# Binder substitutions against a ChsH2 OB-fold protein

The target is a ChsH2 C-terminal OB-fold domain-containing protein from Gammaproteobacteria.

Target sequence: MKLPEPREAVDRPIYLRYRYRASEQANRFLHAIKKGKILGVRSVGTGKVLVPPPGVCAESGTLTPQDLIELPDRGTVLSFTIVHLPIPNSRLKPPFVVANILLDGADQAFSHIISEAELKRVVIGTRVRAHWKPEAEWDYGLENIEYFVLTDEPAVDIEQHRALRLEEAARHA

Starting minibinder: DDFEIDFEITKIYYYITDDDDTVFYALIVKLNDEDFPGAALLIFINFLFEDEDGNKYLAETVYAESHPEEGTIVLLVSLTKI

Computed backbone of the complex, before any changes:
Amino acid sequence: MKLPEPREAVDRPIYLRYRYRASEQANRFLHAIKKGKILGVRSVGTGKVLVPPPGVCAESGTLTPQDLIELPDRGTVLSFTIVHLPIPNSRLKPPFVVANILLDGADQAFSHIISEAELKRVVIGTRVRAHWKPEAEWDYGLENIEYFVLTDEPAVDIEQHRALRLEEAARHA
Amino acid sequence: DDFEIDFEITKIYYYITDDDDTVFYALIVKLNDEDFPGAALLIFINFLFEDEDGNKYLAETVYAESHPEEGTIVLLVSLTKI
Repeated sequence: MKLPEPREAVDRPIYLRYRYRASEQANRFLHAIKKGKILGVRSVGTGKVLVPPPGVCAESGTLTPQDLIELPDRGTVLSFTIVHLPIPNSRLKPPFVVANILLDGADQAFSHIISEAELKRVVIGTRVRAHWKPEAEWDYGLENIEYFVLTDEPAVDIEQHRALRLEEAARHA
Repeated sequence: DDFEIDFEITKIYYYITDDDDTVFYALIVKLNDEDFPGAALLIFINFLFEDEDGNKYLAETVYAESHPEEGTIVLLVSLTKI
């Protein structure tokens, strides 16, 4: 399949200036990710484990507690998209896979890149793990995970997996 | 240890893919401070977009790429209508 050209690339000069100060939980997440640790938090109102810790659970409106949870760097692909378009000013070359990844023990997925080498093998339910940059390059951010790679584990039924997670969340709400 | 970021969004590029109706935006984010640790805070910032018809979208970051020598970040977001 031929890669499509960008349909609309609009260069708009935007002069929006923001100043944002991290919450305490955001600071803790950033310090942990610099050490190769991924932190989440259990929402009191829903029982769901959120990542990264948001400070306030959007679903219930409650503050998230101070007891943060370390999550593994393994998870399940809930959905994915193959991006065929070049990103201006990016080192990332199409085609590449953006996946919505649910870490083990988490109830909120986040998006990240899947290794280009895995392009033909990714399916919904694919079991993945993080491929970290060399430790000397670690800084504050999810960029420490260069991409996710597939594991040898069989793909999971994501509807069953999410149903089991909902039962677990209900026991903590 | 407190992180802070002072930034501008200077350019927006958007793309509509042919095969799944996925819309991505690439934001060029300029940092006004030279201290790049603050750039990691972008994952905690959600943007709201509004089109000409008044439809609102939540923009979630799906990829970030730091360019410290240029003082910029390339931020790829996906939009969910709300």

All structures are predicted, and every statement about binding rests on computed assessments of their interfaces rather than on measurement.

## The binder's N-terminal segment and fourth strand

The first trial makes Tyr15→Arg + Glu65→Asp in the binder. Tyr15 rests against target Pro6 and Leu85, while Glu65 hydrogen-bonds to target Ser90 and forms a salt bridge with Arg91. The pair is predicted to impair binding. Asp65 keeps those interactions, but Arg15 only grazes the target, and binder Ser66 loses its hydrogen bonds to target Glu143. Arginine may suit the nonpolar patch poorly.

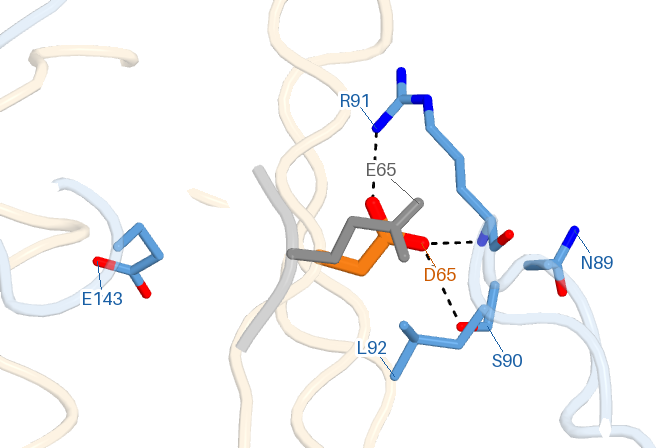
Glu65→Asp near target Ser90, Arg91 and Glu143, with the old side chain gray, the new one orange and target residues blue. Here and below, any dashes link polar atoms that lie close in one sampled model; the text follows the consensus of the predictions, so the two can differ.

The next trial combines Asp2→Val + Glu65→Asp. Binder Asp2 makes a salt bridge with target Arg21 and a hydrogen bond to Asn27. Again the substitutions are predicted to impair binding. Val2 touches Arg21 but cannot pair with its charge, a plausible cost, although Asp65 is common to both trials and may contribute.

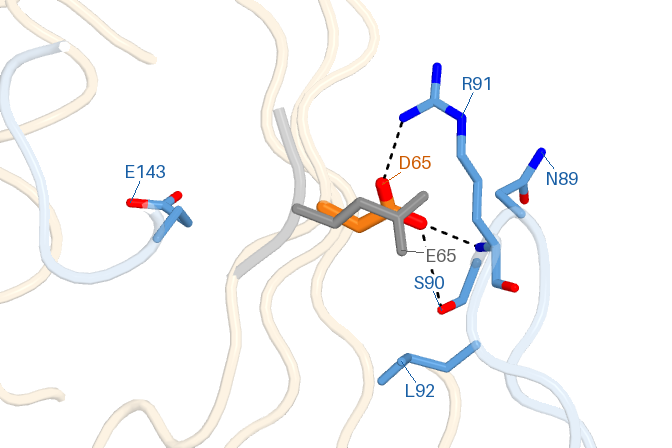
Glu65→Asp with target Asn89, Ser90, Arg91, Leu92 and Glu143.

## The hydrophobic patch around target Leu30

Ile43→Val + Phe44→Met alters a binder loop. Ile43 touches target Phe29 and Leu142, and Phe44 lies among Tyr20, Ala26, Phe29, Leu30 and Pro52. Predicted binding is impaired. Val43 makes no lasting contact and Met44 retains only Ala26 and Pro52, suggesting that this patch needs more hydrophobic bulk.

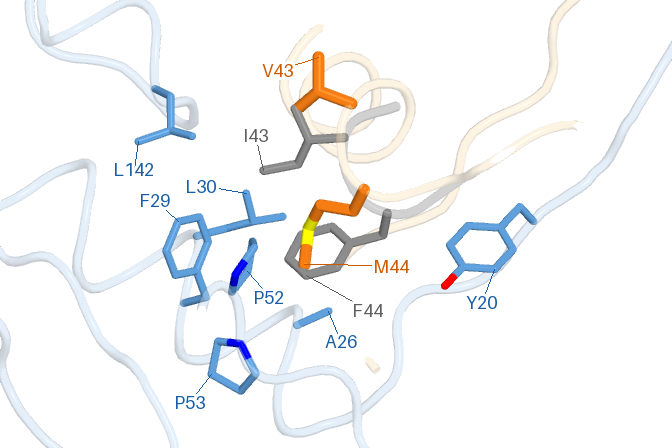
Ile43→Val + Phe44→Met among target Tyr20, Ala26, Phe29, Leu30, Pro52 and Leu142.

In Asp6→Glu + Leu41→Lys, the original aspartate bridges target Arg17 and Arg19, and the leucine meets target Tyr20, Ala22 and Leu30. This combination is predicted to impair binding. Glu6 loses the salt bridges despite keeping the charge, and Lys41 holds only Leu30. Extra length at the first site and charge at the second may both matter.

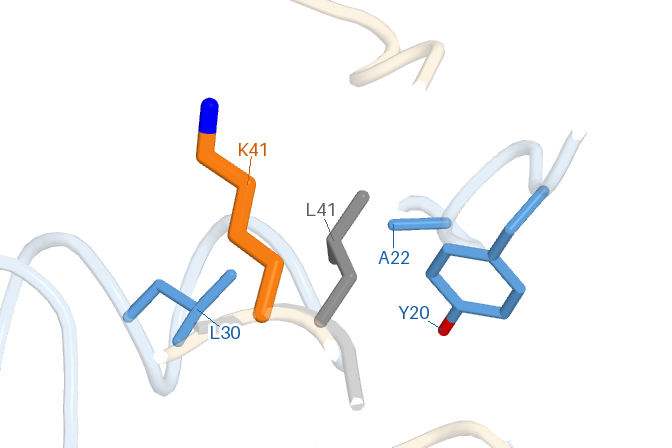
Leu41→Lys beside target Tyr20, Ala22 and Leu30.

## The rim and the target's Ile87–Arg91 loop

Asp1→Ala + Thr61→Asp replaces binder residues that only brush the target, at Asn27 and His31 and at Ser111, respectively. The prediction is impaired binding. Asp61 gains a hydrogen bond to Ser111, but binder Val62 loses contact with that serine, and binder Ala40 with target Tyr140. The new bond may not repay the lost packing.

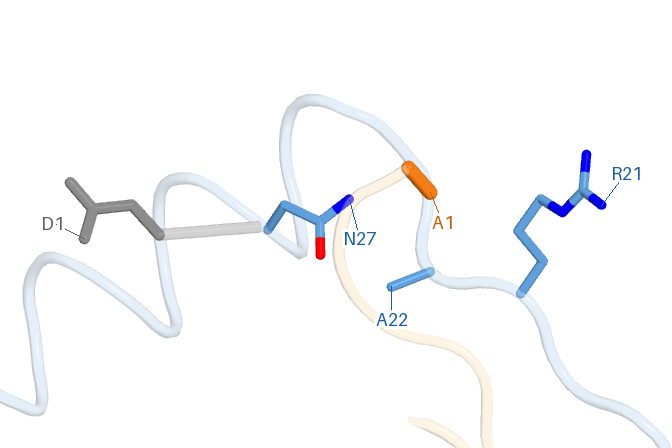
Asp1→Ala near target Arg21, Ala22 and Asn27, with the old binder superposed on the new pose.

Ser66→Ala + Leu76→Tyr follows. Binder Ser66 hydrogen-bonds to target Arg91 and Glu143, and Leu76 sits against target Ile87. Together they are predicted to impair binding. The binder cannot be placed reliably, so its contacts offer no explanation, though alanine lacks the hydroxyl that bonded to Glu143.

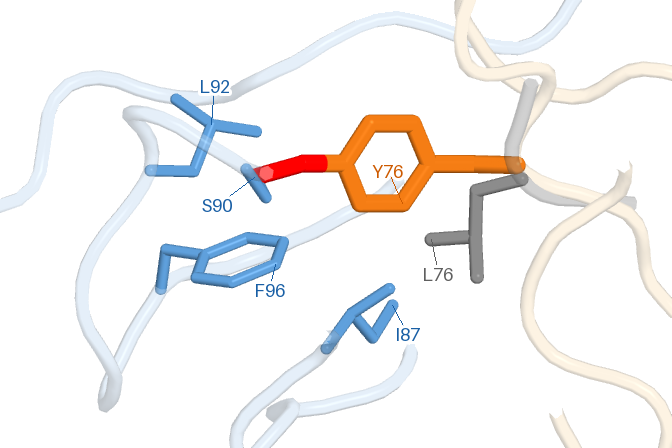
Leu76→Tyr with target Ile87, Ser90, Leu92 and Phe96.

## The ends of the interface

Phe3→Gly + His67→Tyr changes distant binder sites. Phe3 lies against target Asn27, Leu30, His31 and Tyr140, with backbone hydrogen bonds to Ala22 and Asn27. His67 bonds to the backbone of target Asn89 and touches Arg91. The pair is predicted to impair binding severely. The pose is again uncertain, and the effects of the flexible glycine and the larger tyrosine cannot be separated.

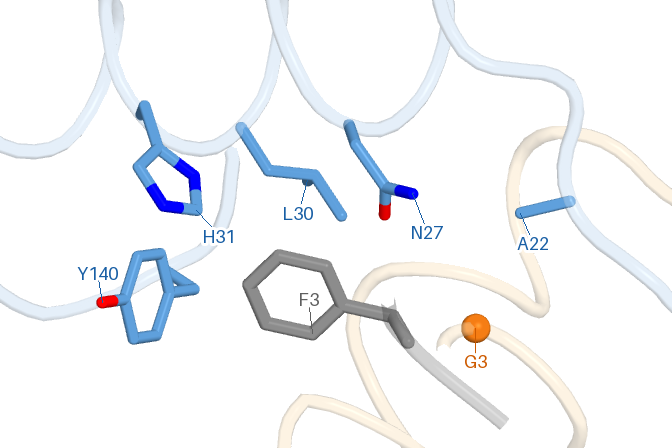
Phe3→Gly with target Ala22, Asn27, Leu30, His31 and Tyr140.

Phe3→Lys + Ala64→His removes the same ring and replaces an alanine that skims target Glu143. Predicted binding is essentially unchanged, and the starting design remains the running best. The pose shifts: binder Lys3 now pairs its backbone with target Tyr20, and binder Ile5 moves to Tyr18. His64 meets target Gly141, Leu142 and Glu143. These contacts may offset the loss of the ring.

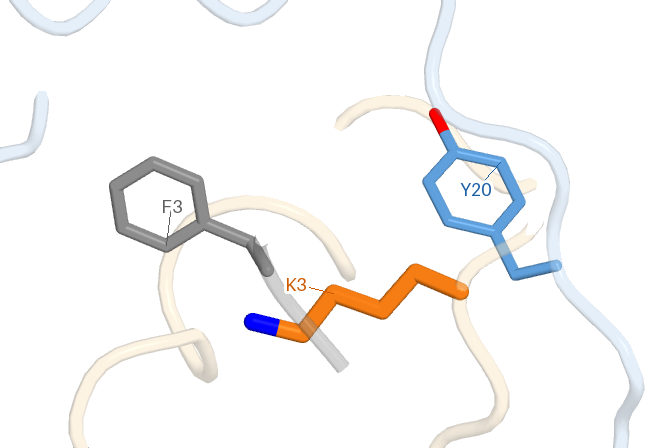
Phe3→Lys beside target Tyr20, with the old binder superposed on the new pose.

## The binder's loops

In Ile16→Glu + Leu42→Phe, the isoleucine only grazes target Arg7, and the leucine has no persistent target contact. The substitutions are predicted to improve binding, and both enter the running best. Glu16 forms a salt bridge with Arg7, and binder Tyr14 gains contact with target Ala9. Charge pairing is a likely benefit, but Phe42, still away from the target, could act indirectly.

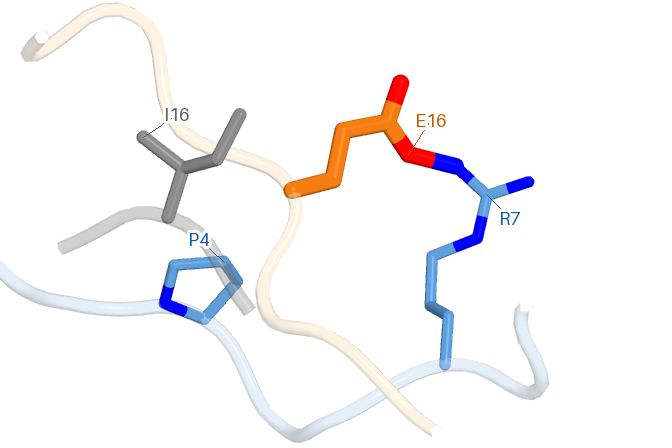
Ile16→Glu near target Pro4 and Arg7, with the old binder superposed on the new pose.

Leu41→Arg + His67→Leu is tried on this new background, where Leu41 contacts target Tyr20 and Leu30, and His67 bonds to the target Asn89 backbone. Binding is predicted to be impaired. Arg41 gives up the hydrophobic contacts, and Leu67 touches Asn89 without a hydrogen bond. As with lysine earlier, a positive charge seems ill-suited to binder position 41.

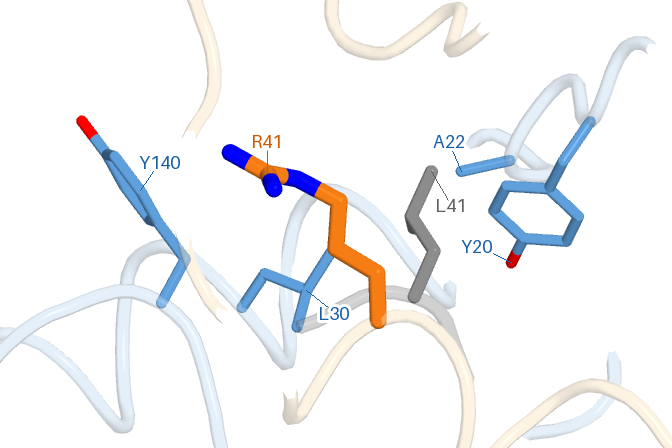
Leu41→Arg with target Tyr20, Ala22, Leu30 and Tyr140.

## The binder's first strand and its surroundings

Glu8→Asp + Lys11→Phe replaces a glutamate lying against target Arg17 and a lysine lightly touching target Glu8 and Ile14. The modelled outcome is impaired binding. Asp8 gains a salt bridge with Arg17, and Phe11 meets target Asp11 and Pro88, while binder Tyr14 trades partners and binder Tyr63 leaves target Ile87. These mixed changes do not clearly explain the result.

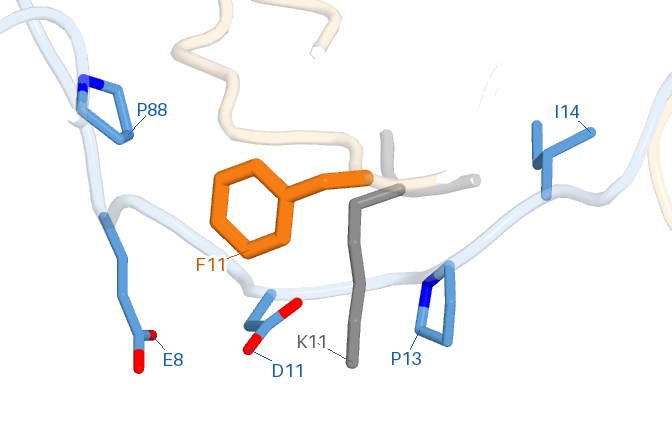
Lys11→Phe among target Glu8, Asp11, Pro13, Ile14 and Pro88.

Next comes Phe7→Lys + Leu76→Phe. Binder Phe7 contacts target Tyr18 through both side-chain packing and backbone hydrogen bonding, while Leu76 touches target Ile87 and Phe96. The pair is predicted to impair binding greatly. Lys7 loses its hold on Tyr18, and binder Ile9 loses its backbone bond to target Leu16. Phe76 meets target Val83 and Ile87. Disrupted strand pairing is the likelier cause, although the earlier aromatic at position 76 also accompanied a predicted decline.

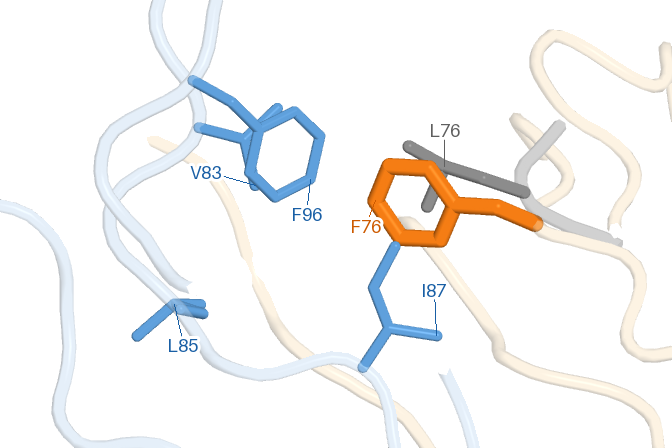
Leu76→Phe beside target Val83, Leu85, Ile87 and Phe96.

With Ile5→Val + Tyr15→Ile, both binder side chains shrink. Ile5 pairs its backbone with target Tyr20, and Tyr15 contacts target Glu5, Pro6 and Leu85. This trial is predicted to improve binding markedly, and the running best takes both substitutions. Val5 preserves the backbone bond, and Ile15 keeps only Pro6. Binder Thr17 and Thr22 now reach target Thr81, and binder Asp18 hydrogen-bonds to target His84. A compact nonpolar residue at 15 may let the loop settle closer, as arginine apparently did not, but Val5 could share the credit.

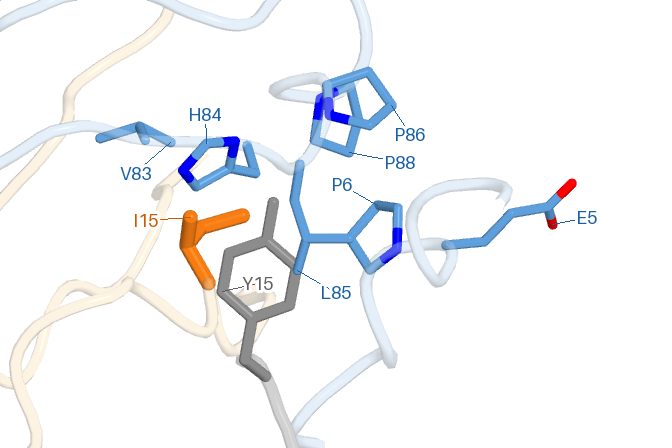
Tyr15→Ile near target Glu5, Pro6, His84 and Leu85.

Thr10→Ile + Phe47→Gln changes a threonine that just reaches target Ile14 and a phenylalanine with no stable target contact. A large impairment of binding is predicted. Neither replacement engages the target more, while binder Asp6 and Asn32 lose their interactions with target Arg17. The local contacts explain little, and Phe47 may support the binder's own fold.

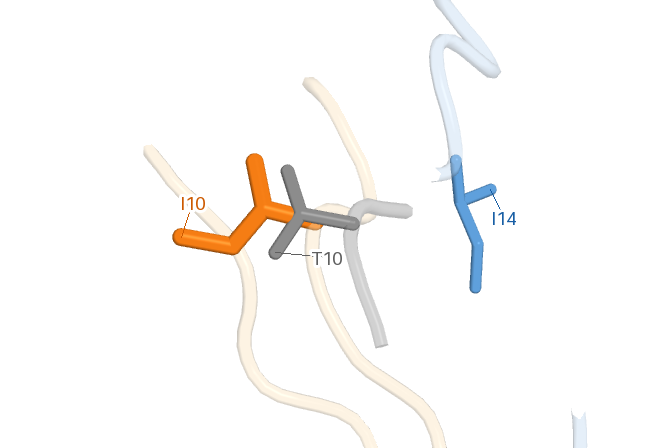
Thr10→Ile beside target Ile14.

Asp2→Asn + Ser66→Lys revisits the aspartate bound to target Arg21 and Asn27 and the serine bonded to target Arg91 and Glu143. These substitutions are predicted to impair binding. Asn2 bonds to the target Ala22 backbone but, like valine, loses the salt bridge. Lys66 exchanges the serine's hydrogen bonds for a salt bridge with target Asp139. The new interactions apparently fail to compensate.

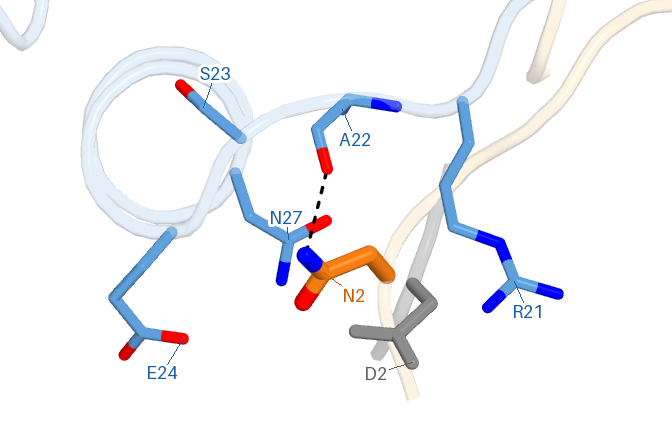
Asp2→Asn with target Arg21, Ala22, Ser23, Glu24 and Asn27.

## The interface as a whole

The best design carries Ile5→Val + Tyr15→Ile + Ile16→Glu + Leu42→Phe. Its modelled interface is confident, and it is predicted to bind far better than the starting design.

Final sequence: DDFEVDFEITKIYYIETDDDDTVFYALIVKLNDEDFPGAALFIFINFLFEDEDGNKYLAETVYAESHPEEGTIVLLVSLTKI

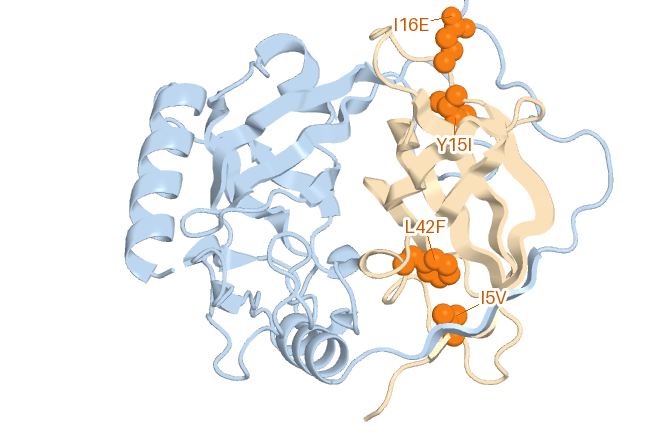
The final complex, with the target pale blue, the binder pale orange and side chains that differ from the start as orange spheres.

Because substitutions came in pairs, preferences at single positions are inferences. The predictions favor a binder strand that pairs with the target backbone, using Val5, Phe7 and Ile9 opposite target Tyr20, Tyr18 and Leu16, with an aromatic ring at binder position 7. Acidic binder residues Asp2, Glu4 and Asp6 complement target Arg17, Arg19 and Arg21. Glu16 belongs to a favored pair, though its salt bridge to target Arg7 is not evident in the final model.

The target patch around Tyr20, Leu30, Pro52 and Leu142 favors bulky hydrophobic partners: binder Leu41, Ile43 and Phe44. Binder Phe3 also contributes, although a shifted pose can do without it. Compact nonpolar residues appear to suit binder position 15, beside target Pro6, and position 76, beside target Ile87. Binder Glu65, Ser66 and His67 supply hydrogen bonds to target residues 89–91 and Glu143.

The predictions argue against positive charge at binder positions 7, 15 and 41, neutralizing Asp2, lengthening Asp6, shrinking the hydrophobic loop residues, aromatics at 76 and replacing the polar residues at 65–67. They also suggest caution with residues such as binder Phe47 that may matter without touching the target.